The target was a bacterial DUF488 domain-containing protein.

Target sequence: MKTGYFKQIDDNLKMGYVSISMYPSKNKNVLFEFKSLAPNWKLDQMLKAKNITETDFEKEYLVQLNYLNANTIFEEINFLTGGKEPILMTHGNKTSFCHRHILAKWFENELGIEIDEFKIGTVKRSNGYMKKITQKRLFENE

Starting minibinder sequence: MKKYLLILRLARDPDTILSEIRVKAKNDEEFEIYLRKLEIIKEAWIKAGLSKLGKITIEVIEE

Backbone model:
Amino acid sequence: MKTGYFKQIDDNLKMGYVSISMYPSKNKNVLFEFKSLAPNWKLDQMLKAKNITETDFEKEYLVQLNYLNANTIFEEINFLTGGKEPILMTHGNKTSFCHRHILAKWFENELGIEIDEFKIGTVKRSNGYMKKITQKRLFENE
Amino acid sequence: MKKYLLILRLARDPDTILSEIRVKAKNDEEFEIYLRKLEIIKEAWIKAGLSKLGKITIEVIEE
């Protein structure tokens, strides 16, 4: 399972694209919307209006996620994608704050798995952001 | 030709949706596959006791 953003979708690459956005995507390759993983509407509006910080958003979004069973959600998504690798998609981009990074870290912590960013690879996720991790250091002594 | 929207929802009330899955089916074959899958998930939610938290429904909208 990976995360990504809708602008990465290539019509020639048939992955299990799943929306976790509160806003609909018109992309025909999105299989379904899993709105339980989208931030609630009020939380998103408060962030956009700058009535809360990104730290406050992360705290409250984690409260929402902690009502969910991560293993159950993971199994439901894989069941619905029918053997295609799930890519959890948002309207975000490579550099912006996004709940997908918080969600990915939550899945990693709850399930002990690694959640890569689609078309980018392994990333470090913190505070609602990502940074690419290069494999260069893994091969320096081999 | 016929398109369908399938919505599996757990809601305490109309303004409090606890879980929601929305699937668009492009044709009758996809509709039957996704309806079957959502029914399986709904039954799993009921067995897990989630009906104590709210109403569990599958809504079908022909588009």

All structures and binding effects described here were predicted by computer rather than measured.

## Design 1

By the model's reckoning, the L18→E/I21→L/K37→R variant was a far weaker binder than the starting design, and it could not be placed reliably on the target. In the binder's second strand, L18 had grazed target S36 and I21 had rested against target F34 and L80. K37, in the first helix, had lain along target F79 and L80 and hydrogen-bonded to the F79 backbone. Leucine branches differently from isoleucine, and arginine has a broader tip than lysine, so even these mild substitutions may have spoiled a close fit.

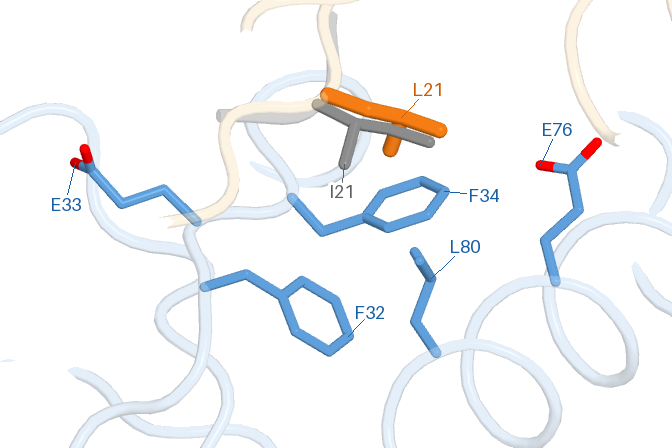
I21→L overlaid on the earlier pose near target F34 and L80, with the old side chain in gray, the new one in orange and target residues in blue. The close-ups each come from a single predicted structure, whose polar contacts are dashed; a bond that most other predictions lack is treated as absent in the text.

## Design 2

The predicted interaction of the L38→M/I41→S variant lost a great deal of strength against the working design, still the starting sequence. No dependable pose emerged. Both positions lay in the binder's first helix, where L38 only brushed target L80 but I41 nestled against target E76, F79 and L80. A small, polar serine would cover that largely hydrophobic patch poorly, although the methionine may also have contributed.

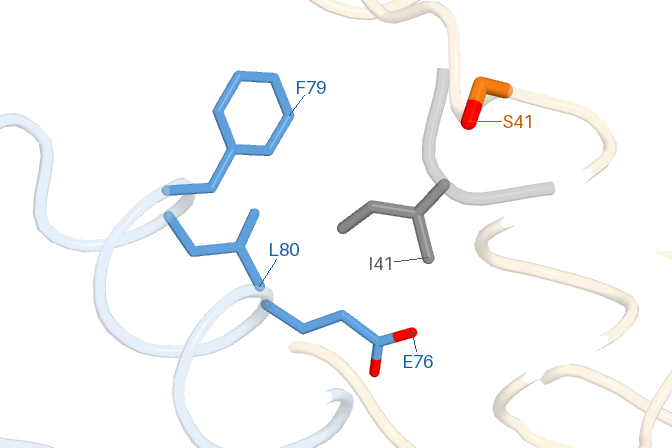
I41→S overlaid on the earlier pose, with target E76, F79 and L80.

## Design 3

Our model suggested that L38→M/I41→V severely hindered recognition of the target, again leaving the pose uncertain. Valine preserved the hydrophobic, branched character of binder I41 with one carbon fewer, yet that did not rescue the design. Either the patch around target F79 and L80 needed the full shape of isoleucine, or L38→M, shared with design 2, was harmful in itself.

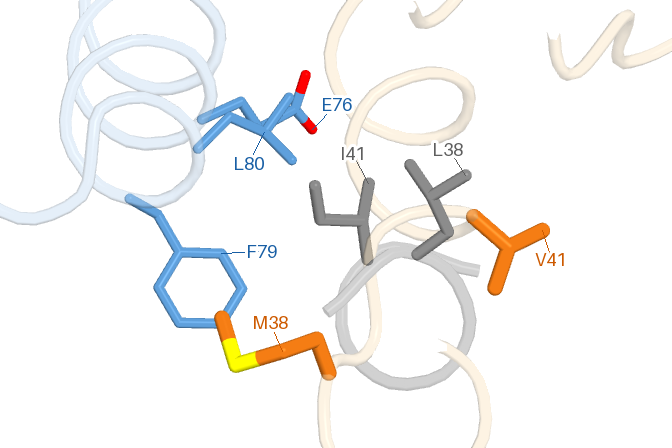
I41→V and L38→M overlaid on the earlier pose, with target E76, F79 and L80.

## Design 4

K26→Y/K37→N left the protein a much weaker predicted binder than the working design. At binder loop position 26, tyrosine grazed target K28 just as lysine had. Binder N37 still touched target F79, but lost the contact with L80 and the hydrogen bond to the F79 backbone. Asparagine was probably too short to do both of lysine's jobs: laying a carbon chain over hydrophobic side chains and delivering a hydrogen-bond donor beyond them.

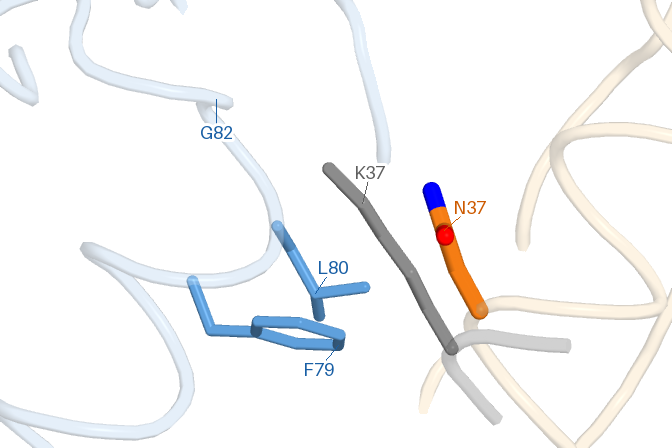
K37→N with target F79, L80 and G82.

## Design 5

The model rated the S19→A/K26→Y variant a stronger binder than the working design, which it replaced. In the binder's second strand, S19 had lightly touched target S36 and L68, and A19 kept only the touch with S36. Binder Y26 remained in glancing contact with target K28. These contacts did not explain the gain, though removing a lysine near the target's own might have eased repulsion. The presence of K26→Y here pointed to K37→N as the likely liability in design 4.

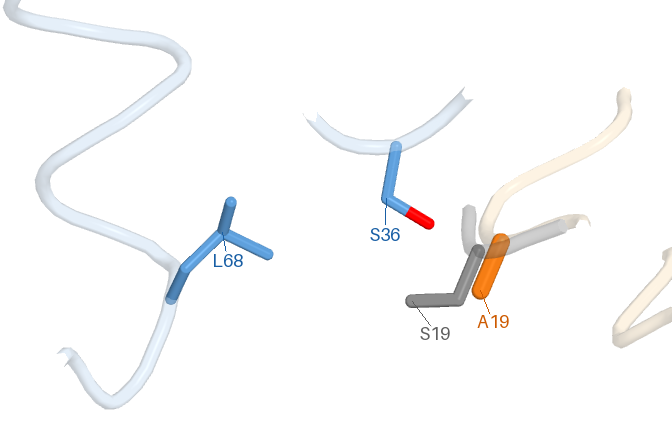
S19→A with target S36 and L68.

## Design 6

The modelled interaction of the Y26→T/K37→A/I41→V variant was far weaker than that of the new working design, and its position on the target was unresolved. Alanine at binder position 37 could neither donate a side-chain hydrogen bond to target F79 nor reach far across L80, and valine shortened the neighbouring contact at 41. Thinning both helix contacts probably mattered more than altering the marginal loop contact with target K28.

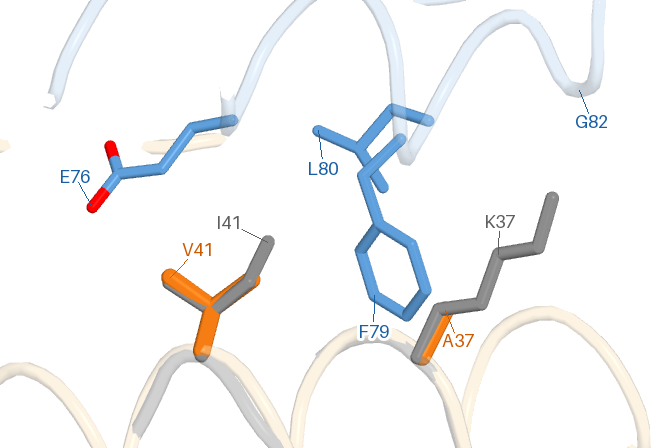
I41→V and K37→A overlaid on the earlier pose, with target E76, F79, L80 and G82.

## Design 7

Our model suggested that I21→L/K37→F/I41→W greatly impaired recognition of the target, and it found no convincing bound arrangement. All three original binder residues had touched target L80. Their replacements were hydrophobic, but the two aromatic rings may have crowded the space beside target F79 and L80, and phenylalanine could not supply lysine's hydrogen bond. Hydrophobic bulk alone did not appear to be enough.

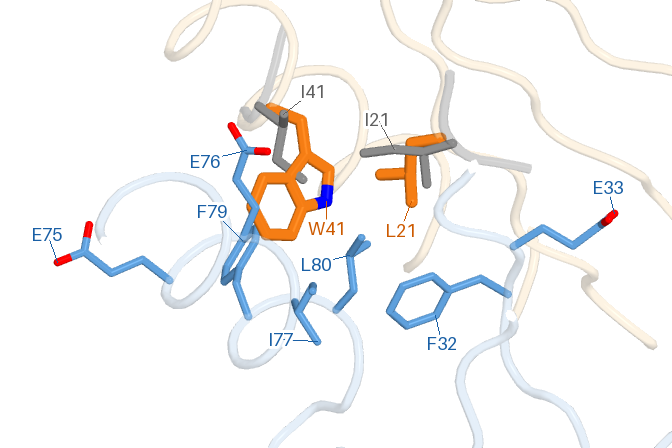
I41→W and I21→L overlaid on the earlier pose, with target residues including F32, E76, F79 and L80.

## Design 8

T57→E/V60→I left the protein about as good a binder in the prediction, and the working design stayed as it was. Both positions lay in the binder's third strand and made no consistent contact with the target before or after substitution. Their remoteness probably explained why an added charge and a slightly larger hydrophobic side chain were tolerated.

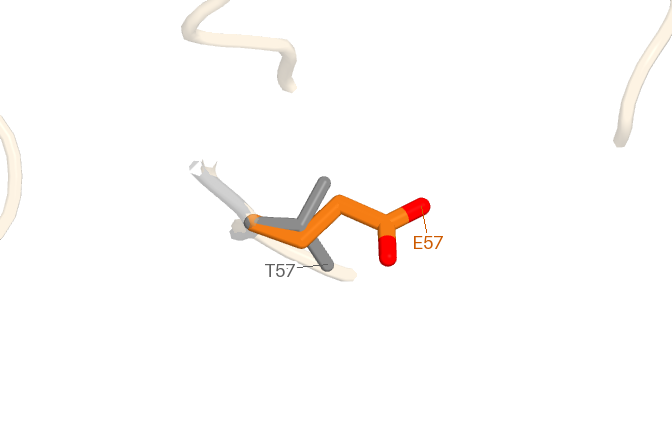
T57→E, with no target residue near enough to draw.

## Design 9

By the model's reckoning, the L35→K/T57→E variant bound about as well as the working design, and it was not carried forward. Binder position 35 belonged to the helix that carried K37 and I41, but neither leucine nor lysine there engaged the target steadily. Position 57 also stayed clear. This helix could apparently accept a new charge at a site away from the interface.

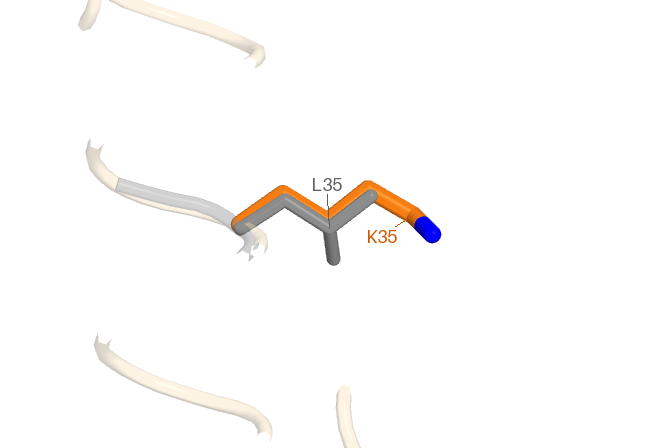
Binder L35→K, with no target residue near enough to draw.

## Design 10

The computed interaction of the E20→Y/L38→M/I40→F variant fell far short of the working design's, with no trustworthy pose. Binder E20 had hydrogen-bonded through its backbone to target K35 and S36 while also resting against K35. Tyrosine removed a negative charge beside that lysine. In the binder's helix, phenylalanine enlarged I40 where it met target F79, and L38→M recurred at the edge of target L80. Any of the three could have been responsible.

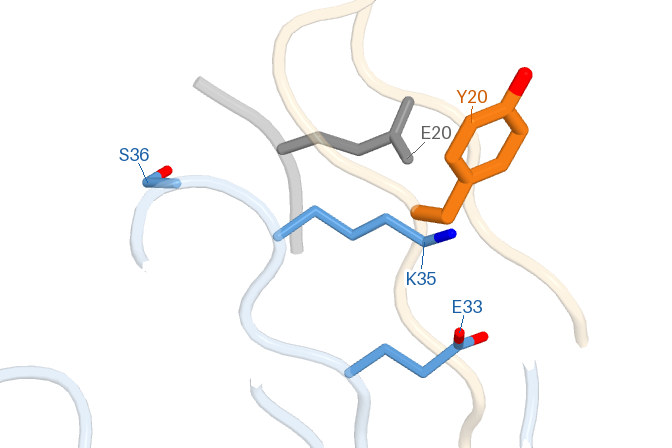
E20→Y overlaid on the earlier pose, with target E33, K35 and S36.

## Design 11

Our model suggested that Y26→F/K37→L/L38→K sharply weakened recognition of the target, to the point that no pose was credible. Leucine at binder position 37 offered hydrophobic surface to target F79 and L80 but no donor for the F79 backbone. Lysine at 38 put a charge where leucine had skimmed target L80, and the binder loop lost a hydroxyl near target K28. A lysine one position further along the helix would point elsewhere, and probably could not stand in for K37.

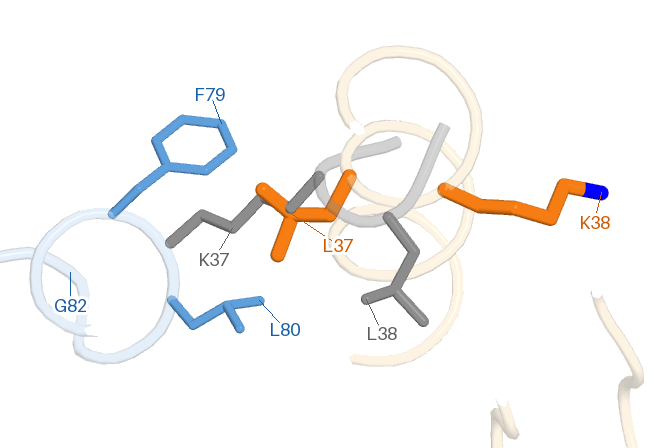
K37→L and L38→K overlaid on the earlier pose, with target F79, L80 and G82.

## Design 12

E20→K/R22→E/L38→F made the protein a far poorer predicted binder than the working design, without a reliable pose. Binder E20 and R22 had paired through their backbones with target K35 and E33, respectively, and R22 had also formed a salt bridge with E33. Reversing both charges would set lysine beside lysine and glutamate beside glutamate. Repulsion was a plausible cause, though the larger ring at binder position 38, near target L80, could not be excluded.

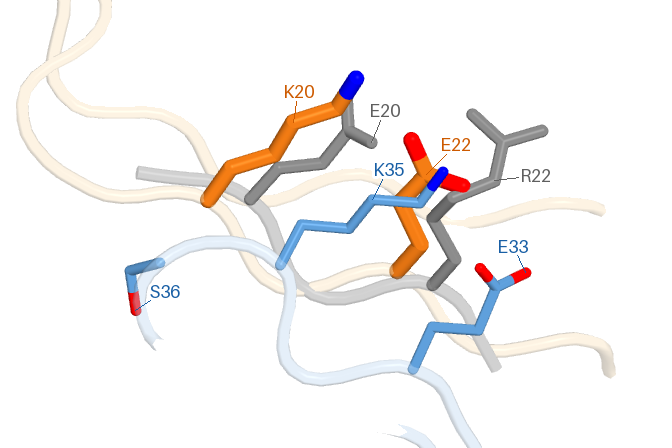
E20→K and R22→E with target E33, K35 and S36.

## Design 13

The model judged the E20→D/I41→R variant a much weaker binder than the working design and could not settle its placement. Aspartate kept the binder's negative charge near target K35 but shortened the side chain. Arginine at 41 might in principle have paired with target E76, yet it put a long, charged group where isoleucine had fitted against F79 and L80. Both substitutions may have cost close packing.

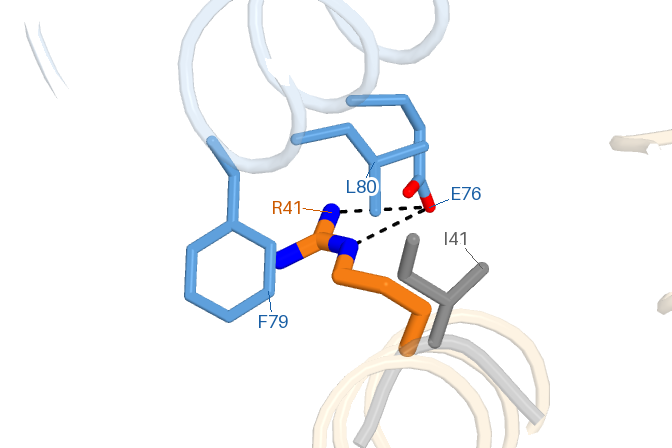
I41→R with target E76, F79 and L80.

## Design 14

The predicted interaction of the R22→Y/K24→L/Y34→M variant lost considerable strength against the working design. Binder Y22 kept the backbone hydrogen bond to target E33 and still lay against E33 and K35, but could not form the salt bridge. Binder L24 grazed target L31 as lysine had, while M34 in the helix lost a light touch with L31 and kept one with L80. The missing salt bridge was the most visible change, but it was not shown to be the cause.

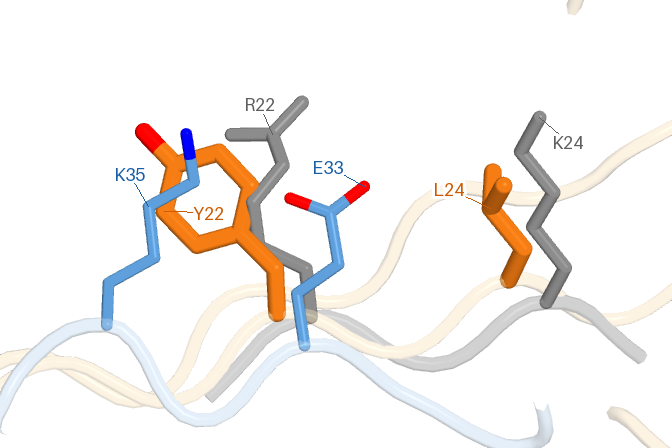
R22→Y and K24→L with target E33 and K35.

## Design 15

Our model suggested that R12→L/P14→E/L35→K enhanced recognition of the target, and this variant became the working design. None of these binder positions, in the first strand, the following loop and the first helix, contacted the target steadily before or after.

The interface changed elsewhere. Binder K24 gained a backbone hydrogen bond and closer contact with target L31, and binder Y26 hydrogen-bonded to the backbone of target K28. Meanwhile, binder I21 drew away from target L80, and binder R22 lost its salt bridge with target E33 and its contact with K35. The substitutions may have subtly shifted the binder's fold or seating, extending the strand pairing. L35→K had shown no benefit in design 9, which hinted at the other two without separating them.

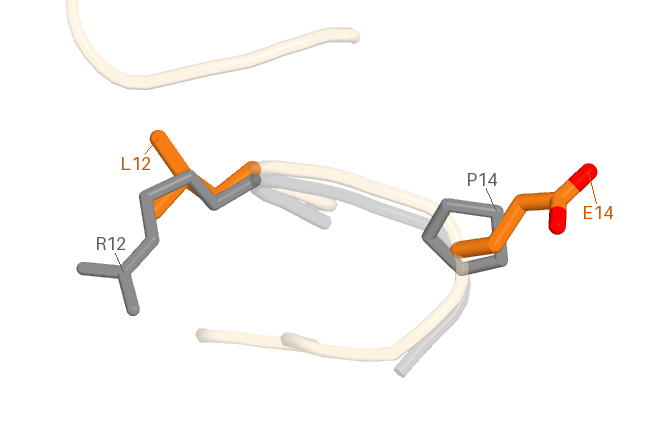
R12→L and P14→E, with no target residue near enough to draw.

## Design 16

E20→D/V23→L left the protein a far weaker predicted binder than the updated working design. Binder D20 stayed paired with target K35 and added backbone hydrogen bonding to S36, while L23 kept valine's contact with target F32 and also reached L80. However, binder K24 lost its hydrogen bond and packing with target L31, binder Y26 lost its bond to target K28, and binder R22 came close to the like-charged target K35. The gains at one end of the strand seemed to have cost the contacts at the other.

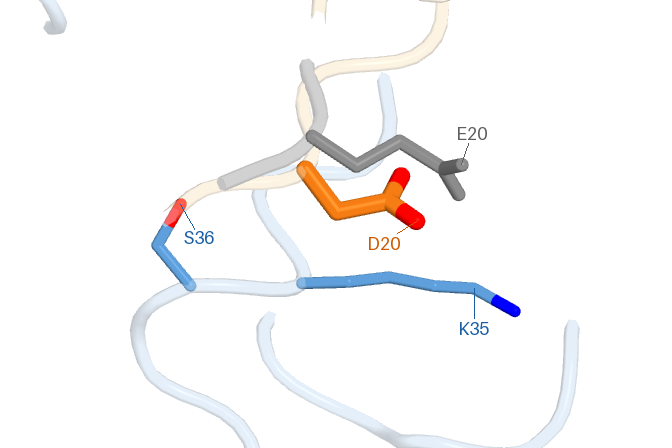
E20→D with target K35 and S36.

## Design 17

By the model's reckoning, the R22→K/K24→Q/Y26→D variant bound much more weakly than the working design, which was retained. Binder K22 kept its pairing with target E33 but brought its positive charge near target K35. Binder Q24 lost the backbone hydrogen bond to target L31 and only grazed it, and D26 gave up tyrosine's contacts with target K28 and L31. Binder Y34 also left target F32, although binder I21 regained target L80. As in design 16, loosening around target L31 probably contributed to the loss.

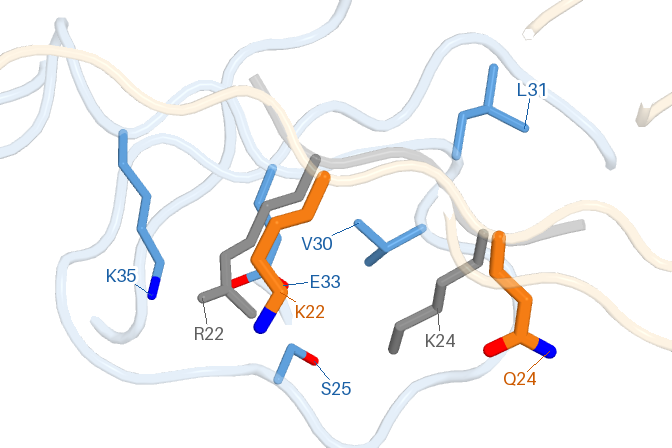
R22→K and K24→Q with target S25, V30, L31, E33 and K35.

## The final design and the target's preferences

Design 15 was the best overall. It carried R12→L/P14→E/S19→A/K26→Y/L35→K, had a confidently modelled interface and was predicted to bind far better than the starting design.

Final sequence: MKKYLLILRLALDEDTILAEIRVKAYNDEEFEIYKRKLEIIKEAWIKAGLSKLGKITIEVIEE

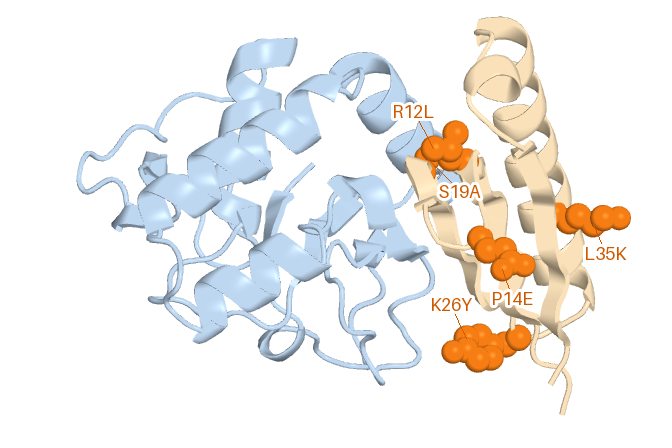
The whole final complex, with the target in pale blue, the binder in pale orange and the side chains that differ from the start as orange spheres.

The predictions favored a binder strand running alongside the target, with the backbones of binder E20, R22 and K24 hydrogen-bonded to target K35, E33 and L31. Glutamate at 20 and arginine at 22 suited the opposite charges nearby, although the salt bridge itself was dispensable. Branched hydrophobic residues at binder positions 21 and 23 met target F34 and F32. Tyrosine at 26 covered target L31 and bonded to the K28 backbone.

On the binder's helix, the predictions favored a long lysine at 37, spanning target F79 and L80 and bonding to the F79 backbone. They also favored isoleucine at 40 against F79, and at 41 against E76, F79 and L80. Binder Y34 rested on target F32, and binder W45, never varied, hydrogen-bonded to target E76.

Every design that replaced binder E20, I21, R22, K37, L38 or I41 fared much worse in the model, though substitutions always came in combination. The predictions therefore argued against resizing the helix contacts, placing like charges across the paired strands or loosening the contacts at target L31. They left more freedom at binder positions outside the interface, such as 12, 14, 35, 57 and 60.